The target is a SPOR domain-containing protein from Paenacidovorax monticola.

Target sequence: MQAKRYYITVGVFADGANARKVDKQLRQAKLPTQVQTVGTNKGEYTRVRAGPFRKASEARAAARRIRAMGLEAVVFQQR

Starting nanobody, numbered sequentially along the chain: EVQLVESGGGLVQAGGSLRLSCVASGIISDEFAMAWYRQPPGNERDWVATIINGRTFYADSVKGRFTVSRDNAKNTLYLQMNSLEPEDTATYYCWDELHKIWGQGTLVTVSS

Here is the predicted structure of the unmutated complex.
């Protein structure tokens, strides 16, 4: 069995408050979301992604909805 | 302001190889994804390959033929393309999750 995972990158934020605003918008739109703190040698960031989705068509449809909300959305596969 | 510049595209015979480069003007970080996409003539932009934390992932259509890699010291993402087919003809774009930016693209044409 193969588990493909499509994600939509929505934003990477230094300010966690901005990440929470975007997360709330996505959740209110009933989109699956992932919010993750990522540490780097340049500091700590919060990454907001929609997903995972199992089908590319689902991810593309979700991306169109996210863009309609005025947010950026880039579909990629990490599995 | 970070920019991505792709290069290495061109005309190549079927069965040939090309190596694409994507140079970032700023820092790239292993913890965030970088990826290659391609847009065939008259079609939508399709995902090709992703690299994150040293792990690589590929679209089924390119597995075994393409290799994505990253050199953080040079702020450069690479795509090694072998056994090229006419169906690989496209403009190839580099993408960076951390900065949410695209490159301008480099054209690859594979003739039969």
């Amino acid at each position: 069995m193969q588990a493909k995972r499509y994600y939509i990158t929505v934003g990477v934020f230094a300010d966690g408050a901005n990440a929470r605003k975007v997360d709330k918008q996505l959740r209110q739109a009933k989109l699956p979301t992932q919010v993750q703190t990522v540490g780097t040698n340049k500091g700590e960031y919060t990454r907001v992604r929609a997903g995972p989705f199992r089908k590319a068509s689902e991810a593309r449809a979700a991306a169109r909805r996210i863009r309609a909300m005025g947010l950026e959305a880039v579909v990629f596969q990490q599995r | 302001e970070v920019q991505l510049v792709e290069s290495g595209g061109g005309l190549v015979q079927a069965g040939g190889s090309l190596r694409l480069s994507c140079v970032a003007s700023g820092i790239i970080s292993d913890e965030f994804a970088m990826a290659w996409y391609r847009q065939p003539p008259g079609n939508e932009r399709d995902w090709v390959a992703t690299i994150i934390n040293g792990r690589t992932f590929y679209a089924d259509s390119v597995k075994g033929r393409f290799t994505v890699s990253r050199d953080n010291a040079k702020n450069t993402l690479y795509l090694q393309m072998n056994s090229l087919e006419p169906e690989d003809t496209a403009t190839y774009y580099c993408w960076d999750e951390l900065h949410k930016i695209w490159g301008q693209g480099t054209l690859v044409t594979v003739s039969s």

All structures and binding outcomes here are computational predictions, and none has been measured.

## Design 1: A33→T/E97→M

We begin with two nanobody mutations. A33, in CDR1, only grazes target R49 and F76, while E97, in CDR3, packs against R47 and forms salt bridges with both R47 and R49.

The modelled interaction gets much weaker, and no reliable pose emerges. Removing the charge that pairs with two arginines is a plausible cause, though T33 could contribute.

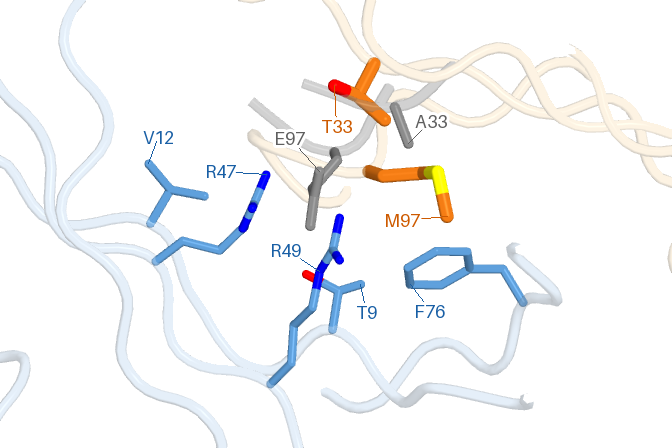
A33→T/E97→M is overlaid on the earlier pose near target R47, R49 and F76, with old side chains gray, new ones orange and target residues blue. Dashes in these pictures mark polar contacts in a single prediction; a bond that most other predictions lack is treated as absent in the text.

## Design 2: F57→D

Next is nanobody F57, in CDR2, whose ring lies against target Q78 and R79.

With aspartate, the modelled interaction weakens and the binder's placement becomes uncertain. An acid might seem a good partner for R79, but charged groups are costly to strip of water, and perhaps nothing here repays that cost.

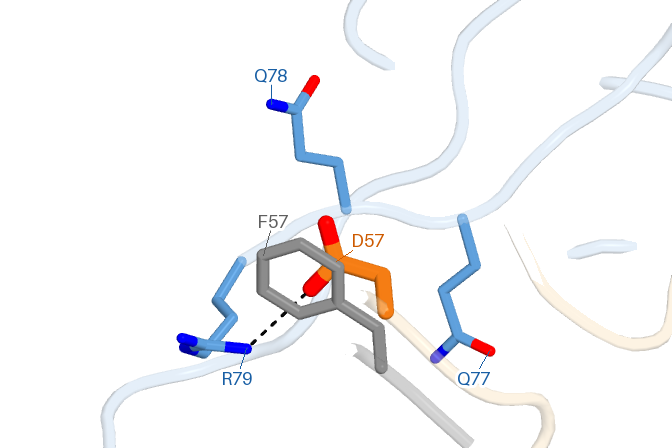
F57→D is shown beside target Q77, Q78 and R79.

## Design 3: S29→D/F32→L

Both mutations fall in CDR1. S29 just brushes target T40, whereas F32 nestles among V12, V38, Y45 and R47.

The result is a weaker modelled interaction, without a dependable pose. Leucine may fill that patch less well than a flat ring, but we cannot separate this from the charge added at 29.

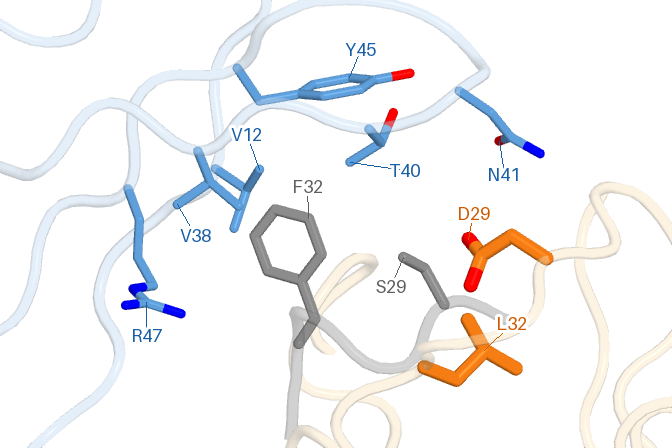
S29→D/F32→L is laid onto the earlier pose near target V12, V38, T40, Y45 and R47.

## Design 4: E31→N/F57→W

In CDR1, E31 rests on target V38 and makes a backbone hydrogen bond to R47. F57 is the ring against Q78 and R79.

This pair weakens the modelled interaction sharply and leaves the pose unresolved. Tryptophan could be too bulky, or the lost negative charge could matter near R47.

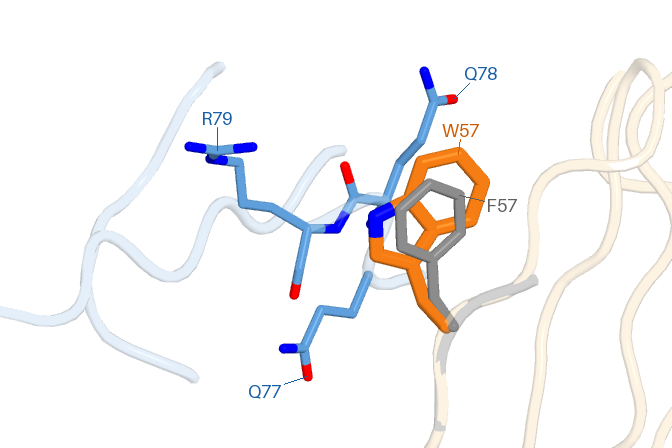
F57→W is superimposed on the earlier pose beside target Q77, Q78 and R79.

## Design 5: I52→L/L98→M

Here hydrophobic side chains replace hydrophobic side chains. I52, in CDR2, packs against target Q78, and L98, in CDR3, makes glancing contact with V12.

The modelled interaction gets weaker, with no trustworthy pose to inspect. Side-chain shape may matter, but the contacts offer no explanation.

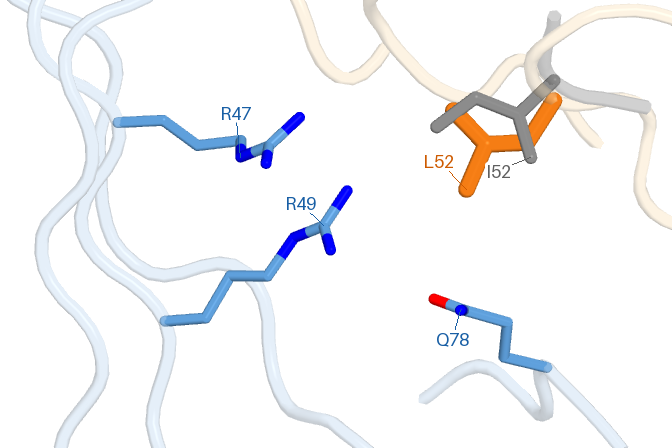
I52→L appears with target R47, R49 and Q78.

## Design 6: F57→Y/E97→W

Now we add a hydroxyl to F57, the neighbor of target Q78 and R79, and put a large ring in place of E97, the partner of R47 and R49.

We get a far weaker modelled interaction and no settled pose. As in design 1, I suspect the missing acid, although crowding at either position is possible.

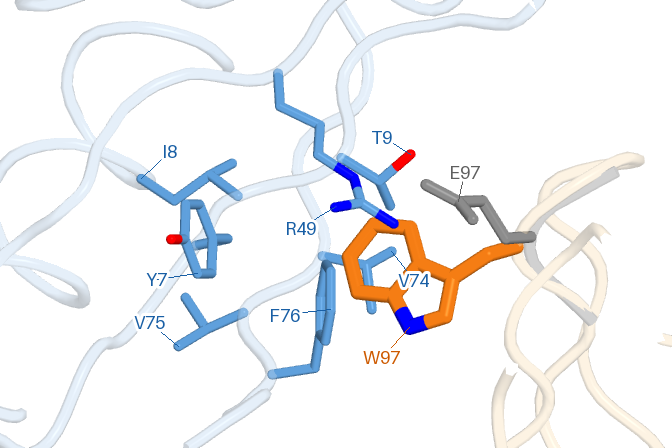
E97→W is overlaid on the earlier pose among target residues including T9, R49, V74 and F76.

## Design 7: I27→T/A33→S

Two CDR1 residues become more polar: I27, which leans on target K42, and A33, at the fringe of R49 and F76.

The modelled interaction weakens considerably, and the nanobody cannot be placed with confidence. Threonine may offer less to the hydrocarbon stem of K42, or a hydroxyl may be unwelcome at 33.

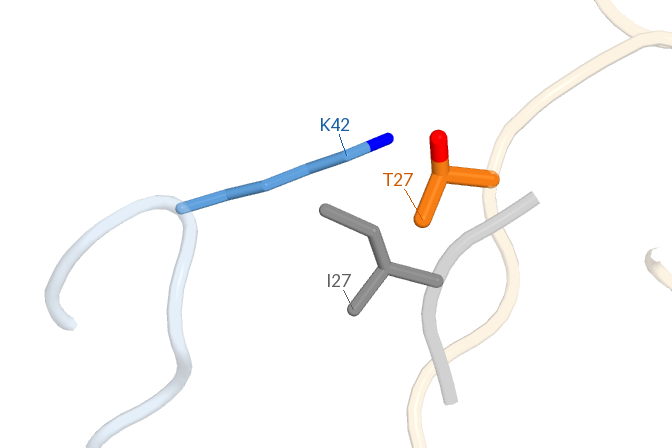
I27→T is shown next to target K42.

## Design 8: E97→D

This mutation keeps the charge of nanobody E97, which bridges target R47 and R49, and shortens its side chain by one carbon.

The modelled interaction becomes much weaker, again without a reliable pose. Since nothing else changes, charge alone is evidently not enough. Glutamate probably supplies both the charge and the reach these arginines need, which also fits designs 1 and 6.

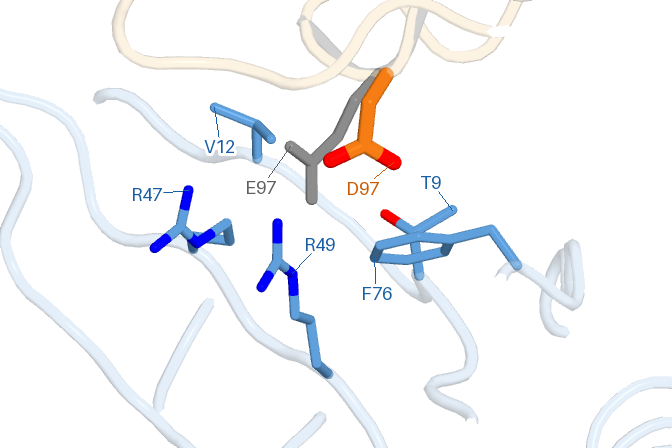
E97→D is laid onto the earlier pose near target T9, R47, R49 and F76.

## Design 9: F57→T

We return to nanobody F57 and its contacts with target Q78 and R79, this time substituting threonine.

The modelled interaction gets much stronger, and this design becomes the baseline. T57 packs against Q78, with no new contact to explain the gain. A compact, neutral residue may let CDR2 sit more comfortably against the target's tail than a ring or an acid does.

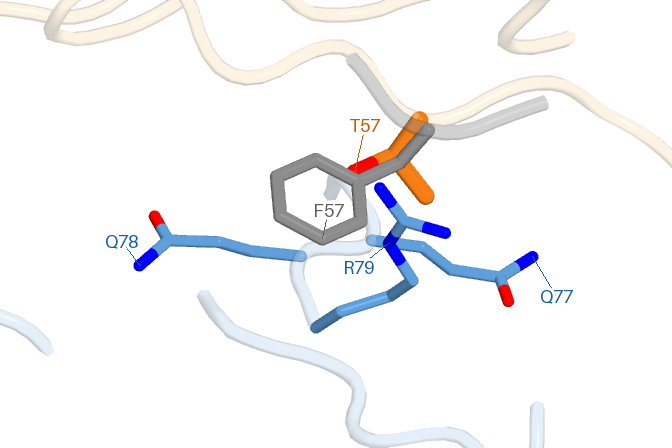
F57→T is shown with target Q77, Q78 and R79.

## Design 10: E31→D/I52→Y

With T57 in place, we shorten E31, which contacts target V38 and R47, and enlarge I52, which touches Q78.

The modelled interaction is far weaker. D31 keeps its predecessor's contacts, and Y52 adds a hydrogen bond to R47 while still touching Q78. However, nanobody F32 loses target Y45, and the hydrogen bond to Q77's backbone passes from nanobody T50 to T57. That suggests an unfavorable shift in seating.

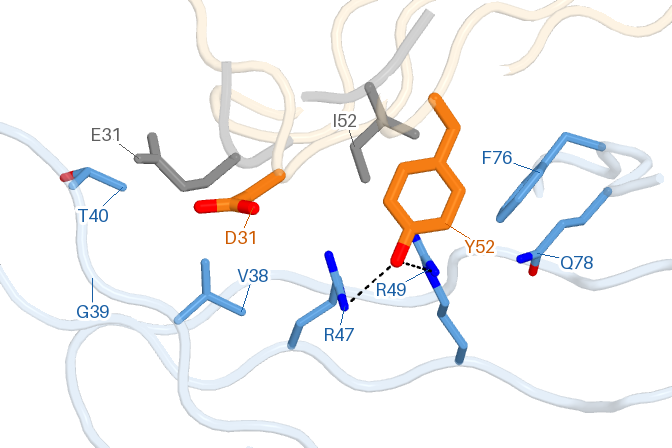
E31→D/I52→Y is shown near target V38, R47, R49 and Q78.

## Design 11: I52→Y

Here the tyrosine comes alone, replacing the CDR2 isoleucine that packs against target Q78.

Once more the modelled interaction gets much weaker, so D31 is not needed for such a loss. Y52 hydrogen-bonds to R47 and packs against R47 and Q78, while nanobody T57 picks up Q77. These added contacts do not explain the outcome.

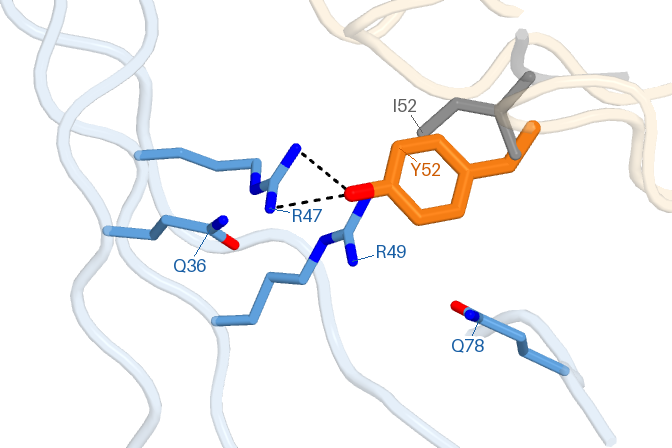
I52→Y appears with target Q36, R47, R49 and Q78.

## Design 12: I52→Y/K100→R

The same mutation of I52, beside target Q78, now comes with one in CDR3, where K100 lies against G11.

The modelled interaction strengthens greatly, giving us a new baseline that carries Y52, T57 and R100. R100 covers G11 and V12 and forms a salt bridge with target E72. Y52 hydrogen-bonds to R47 and packs against R47, R49 and Q78, although nanobody E97 loses its bridge to R47.

Only R100 distinguishes this from design 11, so it makes the difference in this background, probably through its wider contacts. Whether Y52 helps at all remains open.

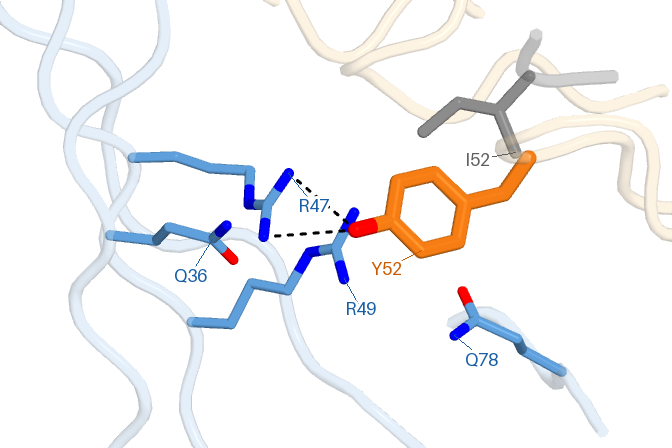
I52→Y is shown among target Q36, R47, R49 and Q78.

## Design 13: S29→T

We add a methyl group to S29, the CDR1 residue that skims target T40.

The modelled interaction is essentially unchanged, and the baseline stays. T29 makes no consistent target contact, so this position probably contributes little.

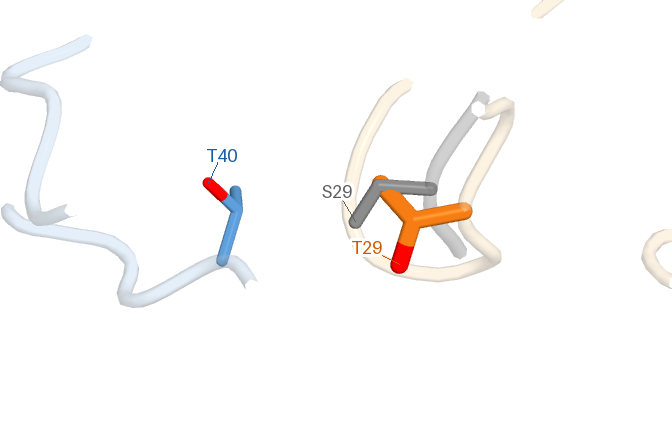
S29→T is shown beside target T40.

## Design 14: T57→F/R100→K

These mutations restore two starting residues. In the baseline, T57 packs against target K4, Q77, Q78 and R79 and hydrogen-bonds to R79's backbone. R100 touches G11 and V12 and pairs with E72.

Together they make the modelled interaction much weaker. F57 retains packing on Q77 through R79 but loses K4 and the hydrogen bond, and nanobody Y58 loses its backbone bond to K4. K100 touches only G11. Although E97 regains its bridge to R47, both reversions likely cost something, in line with designs 9 and 12.

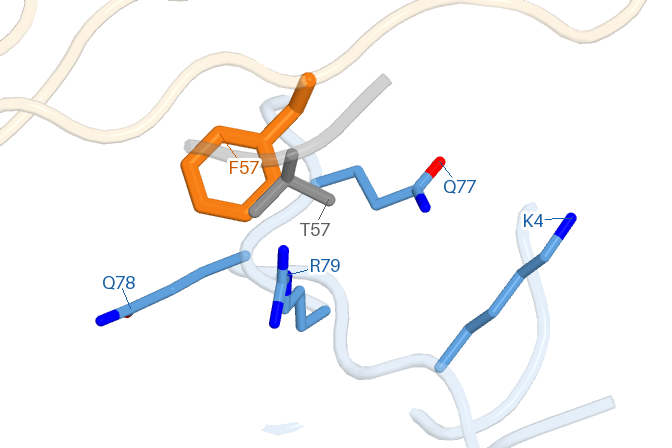
T57→F appears with target K4, Q77, Q78 and R79.

## Design 15: S29→L/Y52→H

Nanobody S29 has only its slight contact with target T40, while Y52 packs against R47, R49 and Q78 and hydrogen-bonds to R47.

The modelled interaction weakens markedly. L29 reaches T40 and K42, and H52 gives up both arginines, packing and hydrogen-bonding with Q78. Nanobody T57 and Y58 lose their hold on K4, and T57 also loses its bond to R79. That loosening may explain the result, but either mutation could cause it.

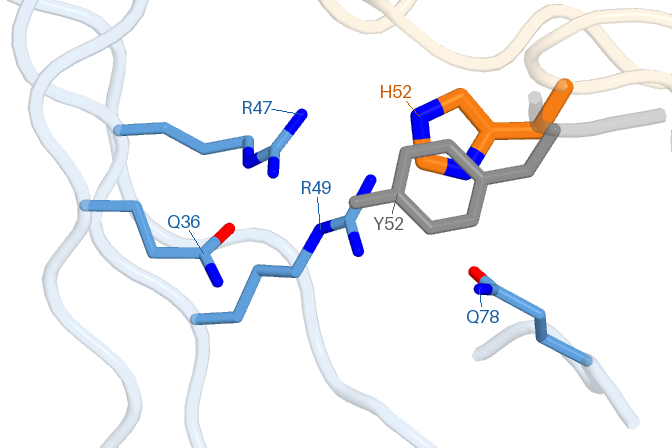
Y52→H is shown near target Q36, R47, R49 and Q78.

## Design 16: Y52→T/R100→L

We replace nanobody Y52, which spans target R47, R49 and Q78, along with R100, which covers G11 and V12 and bridges to E72.

The modelled interaction gets stronger, and both mutations are kept. T52 hydrogen-bonds to Q78, and L100 packs across T9, G11 and V12. E97 recovers its salt bridge with R47, perhaps because the tyrosine no longer competes for it. The E72 bridge is dispensable in this combination, though neither mutation can take sole credit.

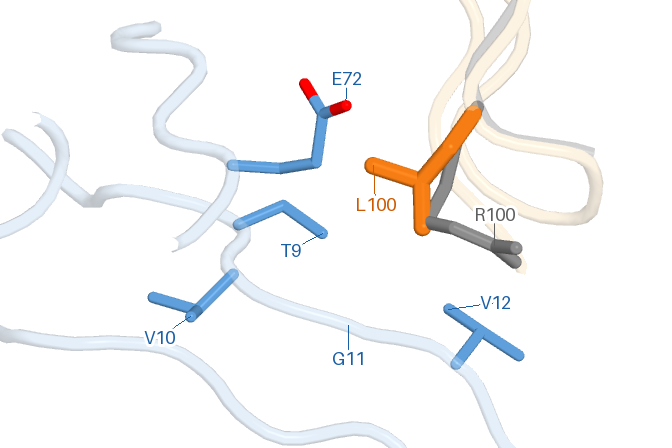
R100→L is shown with target T9, V10, G11, V12 and E72.

## What this target wants

Design 16 is the best overall. It carries I52→T/F57→T/K100→L relative to the start, with a confidently predicted interface and a much stronger modelled interaction.

Final sequence: EVQLVESGGGLVQAGGSLRLSCVASGIISDEFAMAWYRQPPGNERDWVATITNGRTTYADSVKGRFTVSRDNAKNTLYLQMNSLEPEDTATYYCWDELHLIWGQGTLVTVSS

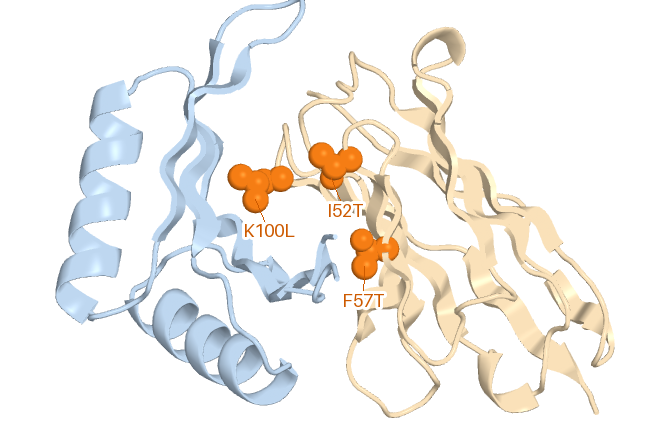
The whole final complex shows the target in pale blue, the nanobody in pale orange and the mutated side chains as orange spheres.

The predictions favor glutamate at nanobody position 97, reaching target R47 and R49, and a compact, neutral threonine at 57, near K4, Q77 and R79. At 100, they favor a side chain that covers V12 as well as G11, as leucine and arginine do. At 52, threonine offers Q78 a hydrogen bond, though it is tested only alongside L100.

The rest of the modelled interface relies on nanobody F32 against V12, V38 and R47, I27 against K42, and E31 against V38 and R47. W47, W95 and W102 cover the strand containing V74 and F76, Y37 and T50 hydrogen-bond to its backbone, and D60 pairs with K4. None of these is mutated alone, so keeping them is simply the cautious choice.

The predictions argue against shortening or neutralizing E97, against rings or aspartate at 57, and against Y52 combined with K100. They also caution against judging a mutation by its new contacts alone, since a residue can touch more of the target while the modelled interaction gets weaker.